Recognition of the ribonuclease VapC by a helical minibinder

A phenylalanine stood out at the binding site of the target, the ribonuclease VapC from Actinomycetota. With an isoleucine and a valine it formed a nonpolar patch on a surface otherwise rich in acidic side chains. A 67-residue minibinder of three helices was mutated against this surface, one position at a time. All structures and binding effects described here were predicted by computation, and none was measured.

Target sequence: MIVVDTGPLVAATISDDADHERCVGEFKRLHDSRRELLVPSFVTAEVCYIISQFGGAAPDAAILRALESDLFTLVKLTKPDLSRVATLVERYADFPLSAVDASVVAVAERLKVNEVFTLDVRHFAAVRFVHVPAFTLLPA

Starting binder sequence: SYYTRVGFLVRAELIRRIRAGGTTIEELLRAAFELAKERFRAMGVNVSEEELRRIAEEEVRRARAAQ

Folding the sequences together gives this model.
């Protein structure tokens, strides 16, 4: 299982983004390797918000259809996850760590996932987790 | 992260301005700086002017490379 962050999903949707080809290629590699891709609900909301700024109903619909597909597993946040998110946001207020990034951490901790697909290497390298010393960050 | 969100949002606006034409690199840098500053302020995130300039330079470079 791999937890997916906002950046790779946006980059893979926006064809003229600098990270587009790298993220599309990594999603294909992970799919071909039969890896389960977990998308927290807060990440879904942030992706839709960002993509709306690039304009048009077509990219909004495209990301929603991709998230609807069997490629992704959508993960709802539980009440214990929200408690953990609040603790993380308070602990890392000086970064600051966003609630969305904290939800990636909380879901990974609960499901005992050690791999995160993100473009924000510095943020996820700095956070301490209860289940592992550090995440393995994708793309490598 | 807040930096990822701001980066994508600034880039979207820069791409719109480049496609519209008639903007200089200096105008793009100024627009990127002010938009990044506004976005971080709206989120209550403190970012130095030096860091805002670095972000503006990077986002202008990325937006121009995408064209």

The starting design, which served as the initial running best, laid its first helix across the patch. Its N-terminus met target D101 and D120, and binder R5 and R11 formed salt bridges with target E46 and D17, respectively.

The first mutant changed L to E at position 9, in the binder's first helix, where the leucine rested against target Y49 and Q53. The mutation was computed to be unfavorable. The glutamate only grazed those residues, although a salt bridge appeared elsewhere between binder E51 and target R122. A carboxylate, which prefers water, was probably a poor cover for the tyrosine ring.

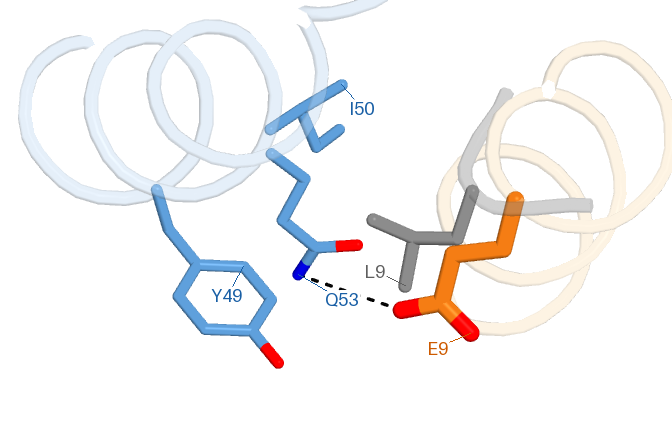
L to E at position 9 beside target Y49, I50 and Q53, with the old side chain gray, the new one orange and target residues blue. Only one of the repeated predictions is pictured each time, with dashes for its possible hydrogen bonds; the text counts only contacts that most of the models share.

Binder F8 lay in the nonpolar patch, touching target G7, V10, A11, I50 and F54. Changing F to L at position 8 was computed to be unfavorable. Leucine reached only V10 and I50, and a new hydrogen bond from binder T4 to target D120 did not compensate. The smaller side chain apparently left part of the patch uncovered.

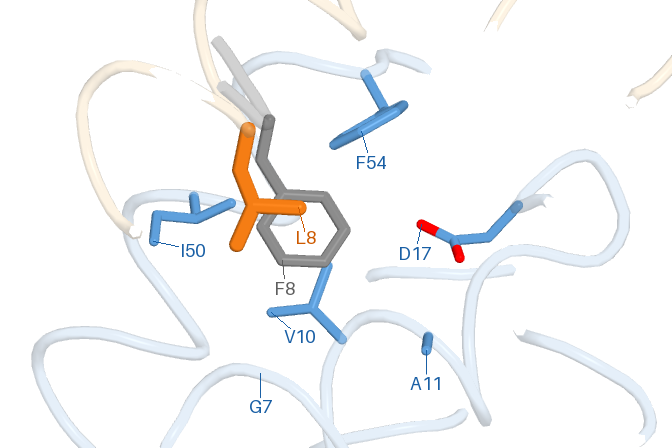
F to L at position 8, among target G7, V10, A11, D17, I50 and F54.

The same ring, with the same neighbors, was next changed from F to Y at position 8. This was computed to be favorable, and the mutant became the running best. Tyrosine gave up target G7 and A11 but kept V10, I50 and F54, and it formed a hydrogen bond to D17. It seemed to suit a nonpolar patch with an acidic rim, offering a ring to the one and a hydroxyl to the other.

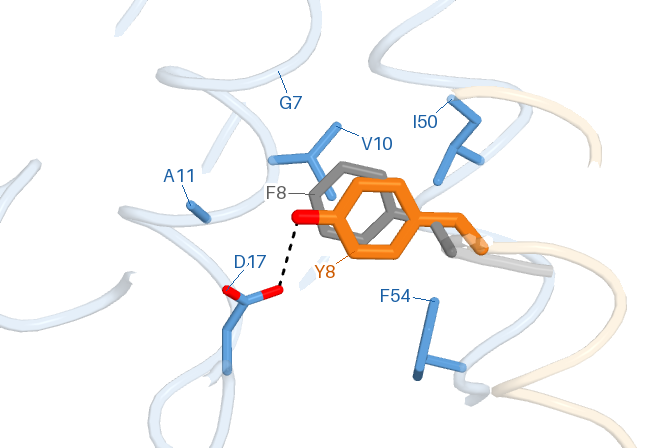
F to Y at position 8, among target G7, V10, A11, D17, I50 and F54.

The mutation of R to A at position 54 removed a third-helix arginine that had no lasting contact with the target. It was computed to be favorable and joined Y8 in the running best. Alanine made no contact either, so direct interactions did not explain the gain. In the starting design the arginine had been near target R122, which suggested relief of repulsion between like charges.

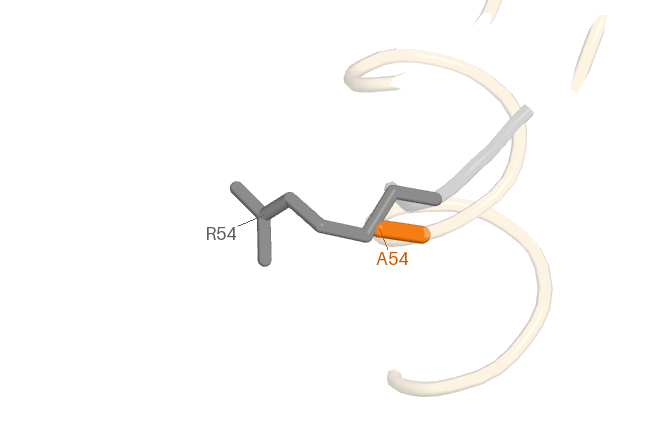
R to A at position 54, with no target residue near enough to draw.

On this new background, L to E at position 9 was tried again, the leucine still lying against target Y49 and Q53. This time it was computed to be strongly unfavorable. The binder could not be placed reliably on the target, so no new contacts could be read, but the result again argued against a negative charge here.

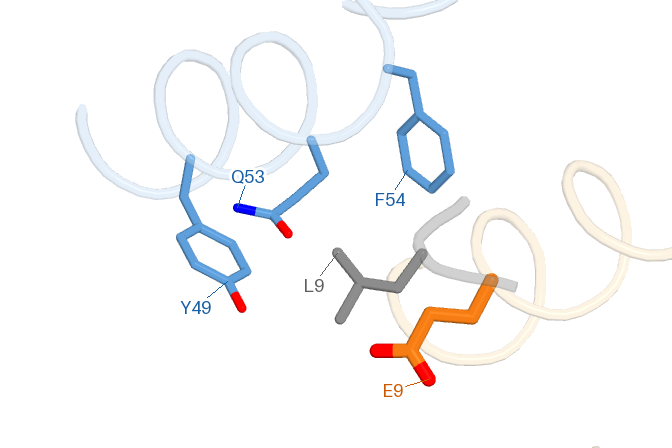
L to E at position 9, beside target Y49, Q53 and F54.

At the binder's N-terminus, S1 hydrogen-bonded to target D120, bonded through its backbone to D101 and touched H123. The mutant with S to E at position 1 was computed to be strongly unfavorable, and it had no well-defined binding mode. A carboxylate brought so close to the target's aspartates would be expected to repel them.

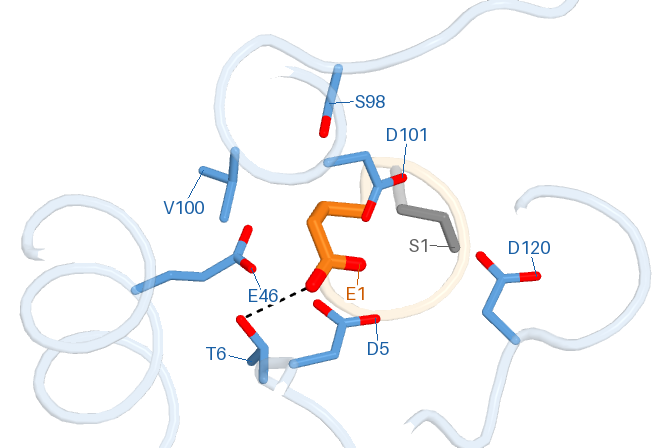
S to E at position 1, with target D5, E46, D101 and D120 among its surroundings.

Changing I to T at position 25 altered a second-helix residue that did not engage the target. The effect was computed to be about neutral, and the running best kept its isoleucine. Threonine likewise formed no stable contact, consistent with a position outside the interface.

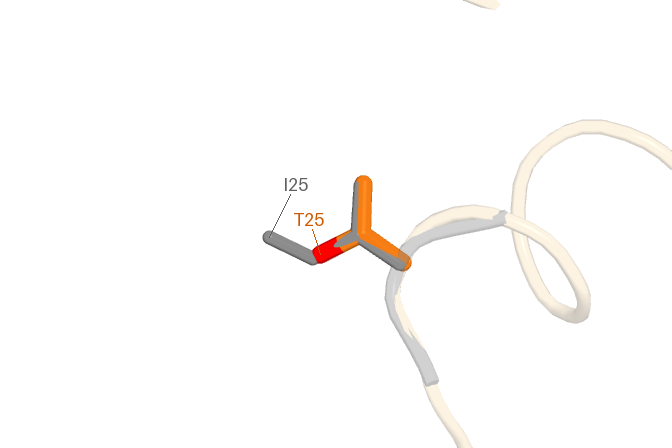
I to T at position 25, with no target residue within drawing range.

Binder R16, in the first helix, donated a hydrogen bond to the backbone of target Q53. The mutation of R to L at position 16 was computed to be unfavorable. Leucine found no lasting partner, presumably because it had neither the reach nor the donor groups of arginine.

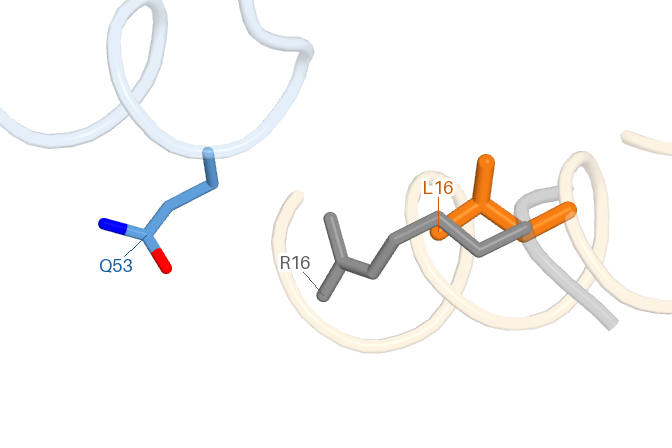
R to L at position 16, beside target Q53.

The next mutant changed M to Y at position 43, in the second helix, where methionine had no regular contact with the target. It was computed to be favorable and became the running best. The tyrosine only brushed target P96, but target D120 gained hydrogen bonds from binder T4 and the backbone of binder S1. The benefit may therefore have been indirect, arising from a better seated N-terminus.

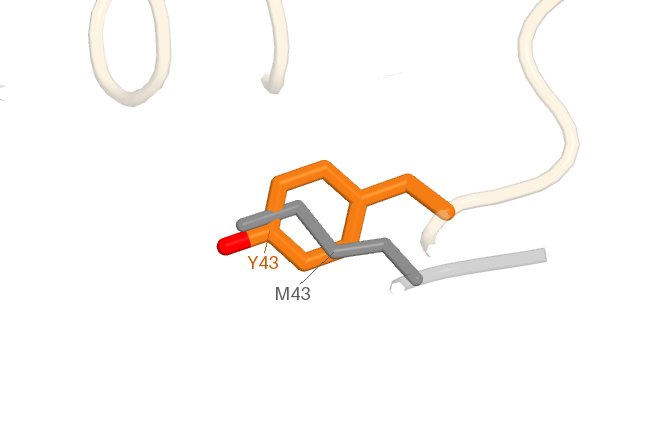
M to Y at position 43, with no target residue close enough to appear.

Binder Y8 still lay against target V10, I50 and F54 and hydrogen-bonded to D17. Changing Y to I at position 8 was computed to be strongly unfavorable. No dependable arrangement of the complex emerged. A short, branched side chain could probably replace neither the ring's broad face nor its hydroxyl.

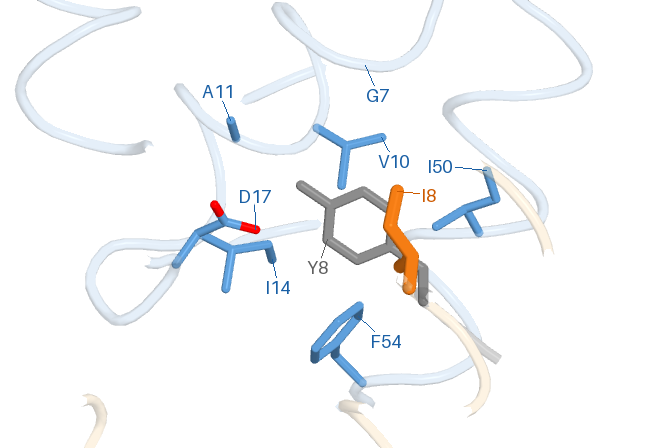
Y to I at position 8, with target V10, I14, D17, I50 and F54 nearby.

The mutation of R to K at position 11 kept the charge of the residue that paired with target D17. It was computed to be unfavorable. Lysine paired with target D16 instead and touched F54, while binder Y8 reached target I14 and binder R62 lost its salt bridge to target D19. Positive charge alone seemed insufficient, perhaps because the guanidinium group was better shaped to meet D17.

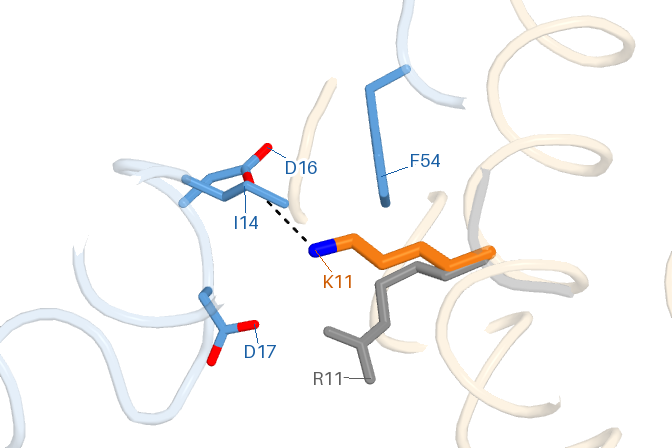
R to K at position 11, beside target I14, D16, D17 and F54.

The binder leucine lying on target Y49 and Q53 was then changed from L to F at position 9. The result was computed to be strongly unfavorable. Phenylalanine kept Q53 but lost Y49. Binder R5 settled against target E46, while the backbone of binder S1 lost its bond to target D120. Together with the glutamate mutants, this suggested that the position needed leucine's shape as well as its nonpolar character.

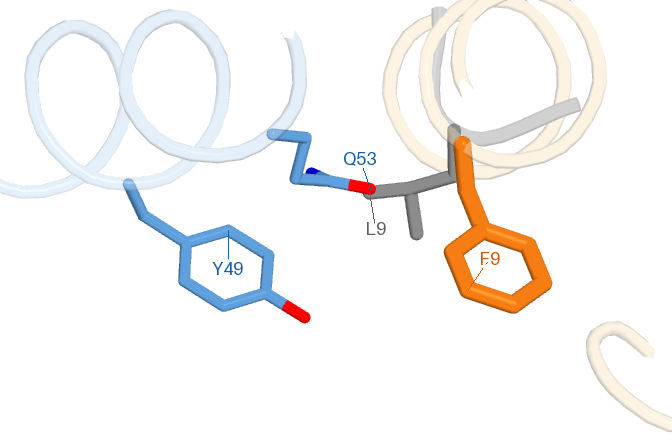
L to F at position 9, beside target Y49 and Q53.

Binder A12 pressed its methyl group against target Q53 and F54. Changing A to F at position 12 was computed to be unfavorable. The ring kept those partners and added target I50, which binder R5 also reached, and binder R19 paired with target D16. However, binder Y8 lost target F54, and both T4 and the S1 backbone lost their bonds to target D120. The extra bulk probably shifted the helix.

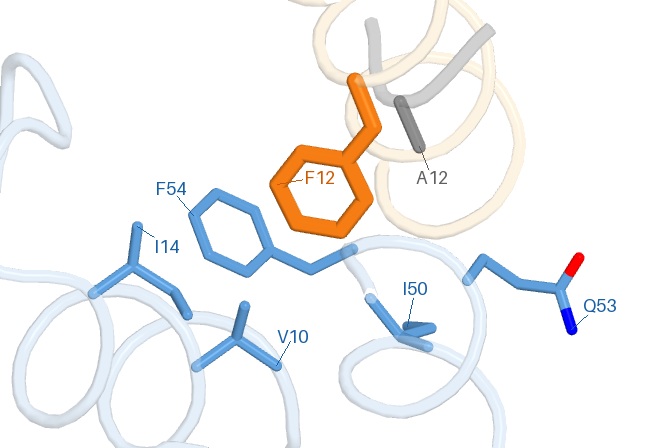
A to F at position 12, among target V10, I14, I50, Q53 and F54.

The mutation of S to Y at position 1 replaced a serine whose backbone now bonded to both target D101 and D120, beside H123. It was computed to be strongly unfavorable, and the binder's placement became uncertain. An aromatic ring was probably too large for this close polar network.

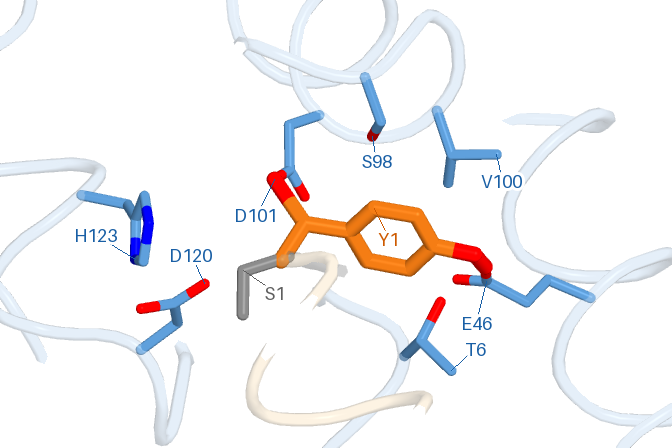
S to Y at position 1, with target S98, V100, D101, D120 and H123 nearby.

Another mutant changed Y to L at position 8, where tyrosine spanned the nonpolar patch and target D17. It was computed to be strongly unfavorable. As before, leucine touched only target V10 and I50. Farther along the helix, binder I15 and R19 engaged target D16 and binder R16 met target F54, but these gains apparently could not make up for the ring and its hydrogen bond.

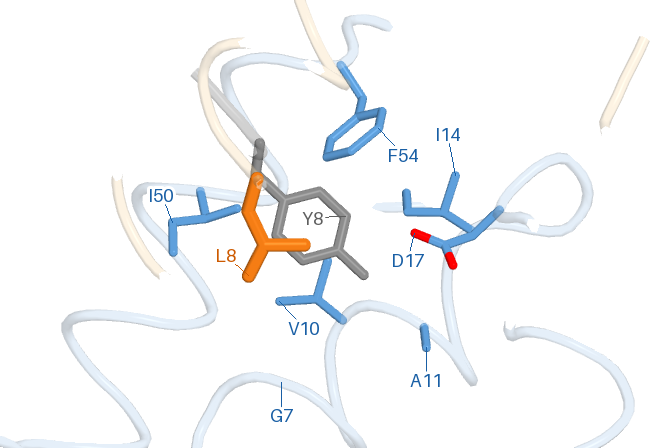
Y to L at position 8, with target V10, I14, D17, I50 and F54 nearby.

In the third helix, binder R62 formed a salt bridge with target D19. The mutation of R to F at position 62 was computed to be unfavorable. The ring leaned on target A18 instead, and so small a nonpolar contact was probably a poor exchange for a polar interaction.

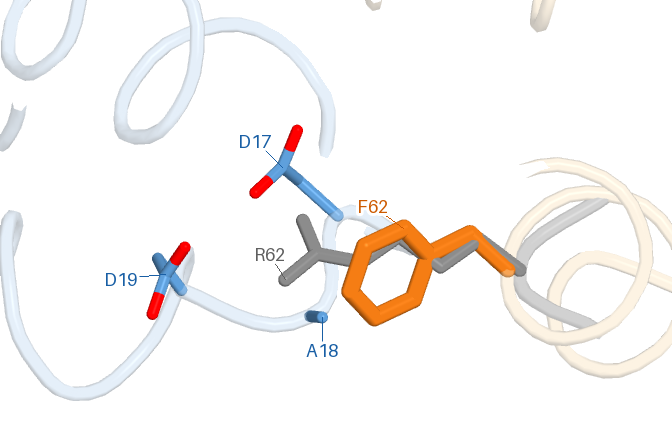
R to F at position 62, beside target D17, A18 and D19.

The same partner of target D19 was then changed from R to Q at position 62. This was computed to be favorable and entered the running best. Glutamine also lay against target A18, but its amide hydrogen-bonded to that residue's backbone. Elsewhere, binder Y8 reached target I14, binder R11 met target F54, and binder E51 paired with target R122. The comparison with phenylalanine suggested that this target loop needed a polar partner, though not necessarily a charged one.

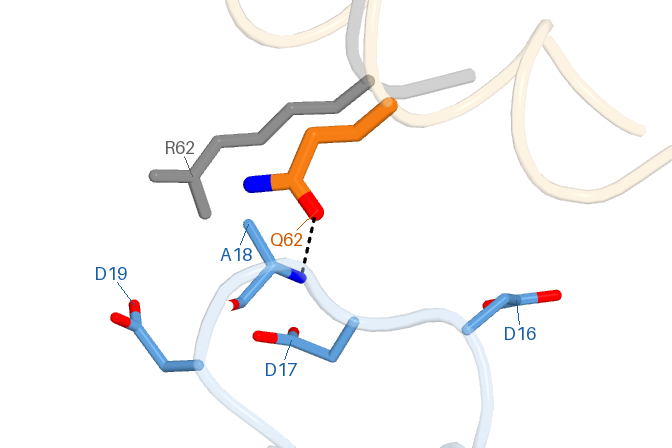
R to Q at position 62, beside target D16, D17, A18 and D19.

Changing S to I at position 1 removed the serine held among target D101, D120 and H123. The mutant was computed to be strongly unfavorable. Isoleucine still touched H123, but it left the aspartates, and its backbone bonded to that of target P96. A bulkier residue without a hydroxyl seemed to displace the N-terminus from its acidic site.

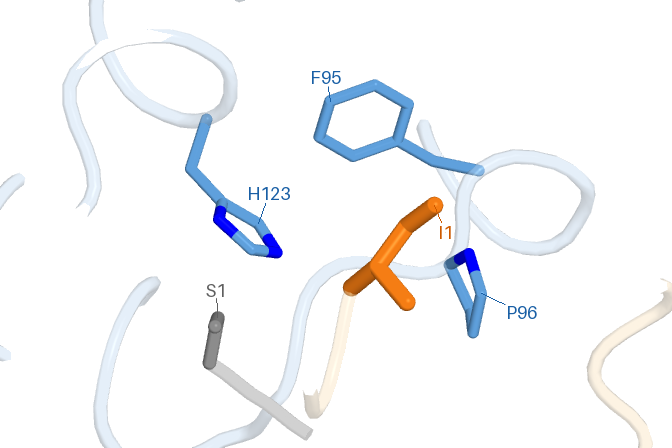
S to I at position 1, with the old binder laid onto the new pose beside target F95, P96 and H123.

The best design overall combined F to Y at position 8, M to Y at position 43, R to A at position 54 and R to Q at position 62. It was computed to be far more favorable than the start, and its interface was predicted with confidence.

Final binder sequence: SYYTRVGYLVRAELIRRIRAGGTTIEELLRAAFELAKERFRAYGVNVSEEELRAIAEEEVRQARAAQ

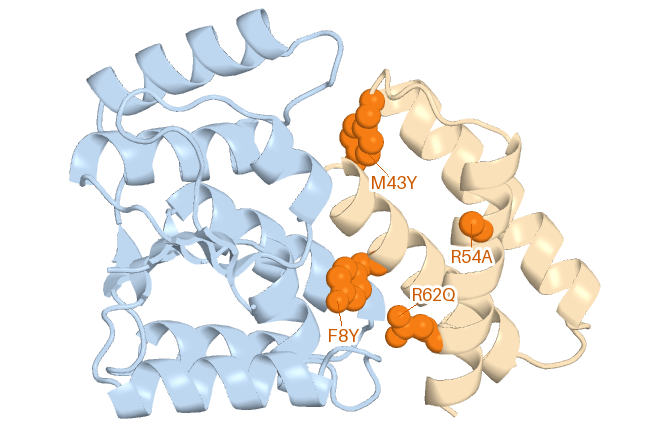
The whole final complex, with the target pale blue, the binder pale orange and the side chains that differ from the start as orange spheres.

The predictions favored an interface carried by the binder's N-terminus and first helix. They preferred a small polar serine at position 1 for target D101 and D120, and tyrosine at position 8 to cover the nonpolar patch while bonding to D17. Leucine at position 9 and alanine at position 12 supplied close packing, and arginines at positions 11 and 16 reached target D17 and the Q53 backbone. Binder Y2 and R5 also contacted the target but were never varied. At the periphery, the predictions favored glutamine at position 62, tyrosine at position 43 and alanine over arginine at position 54. They disfavored acidic or bulkier residues at positions 1 and 9, aliphatic residues at position 8, lysine at position 11, a large ring at position 12, and nonpolar replacements at positions 16 and 62.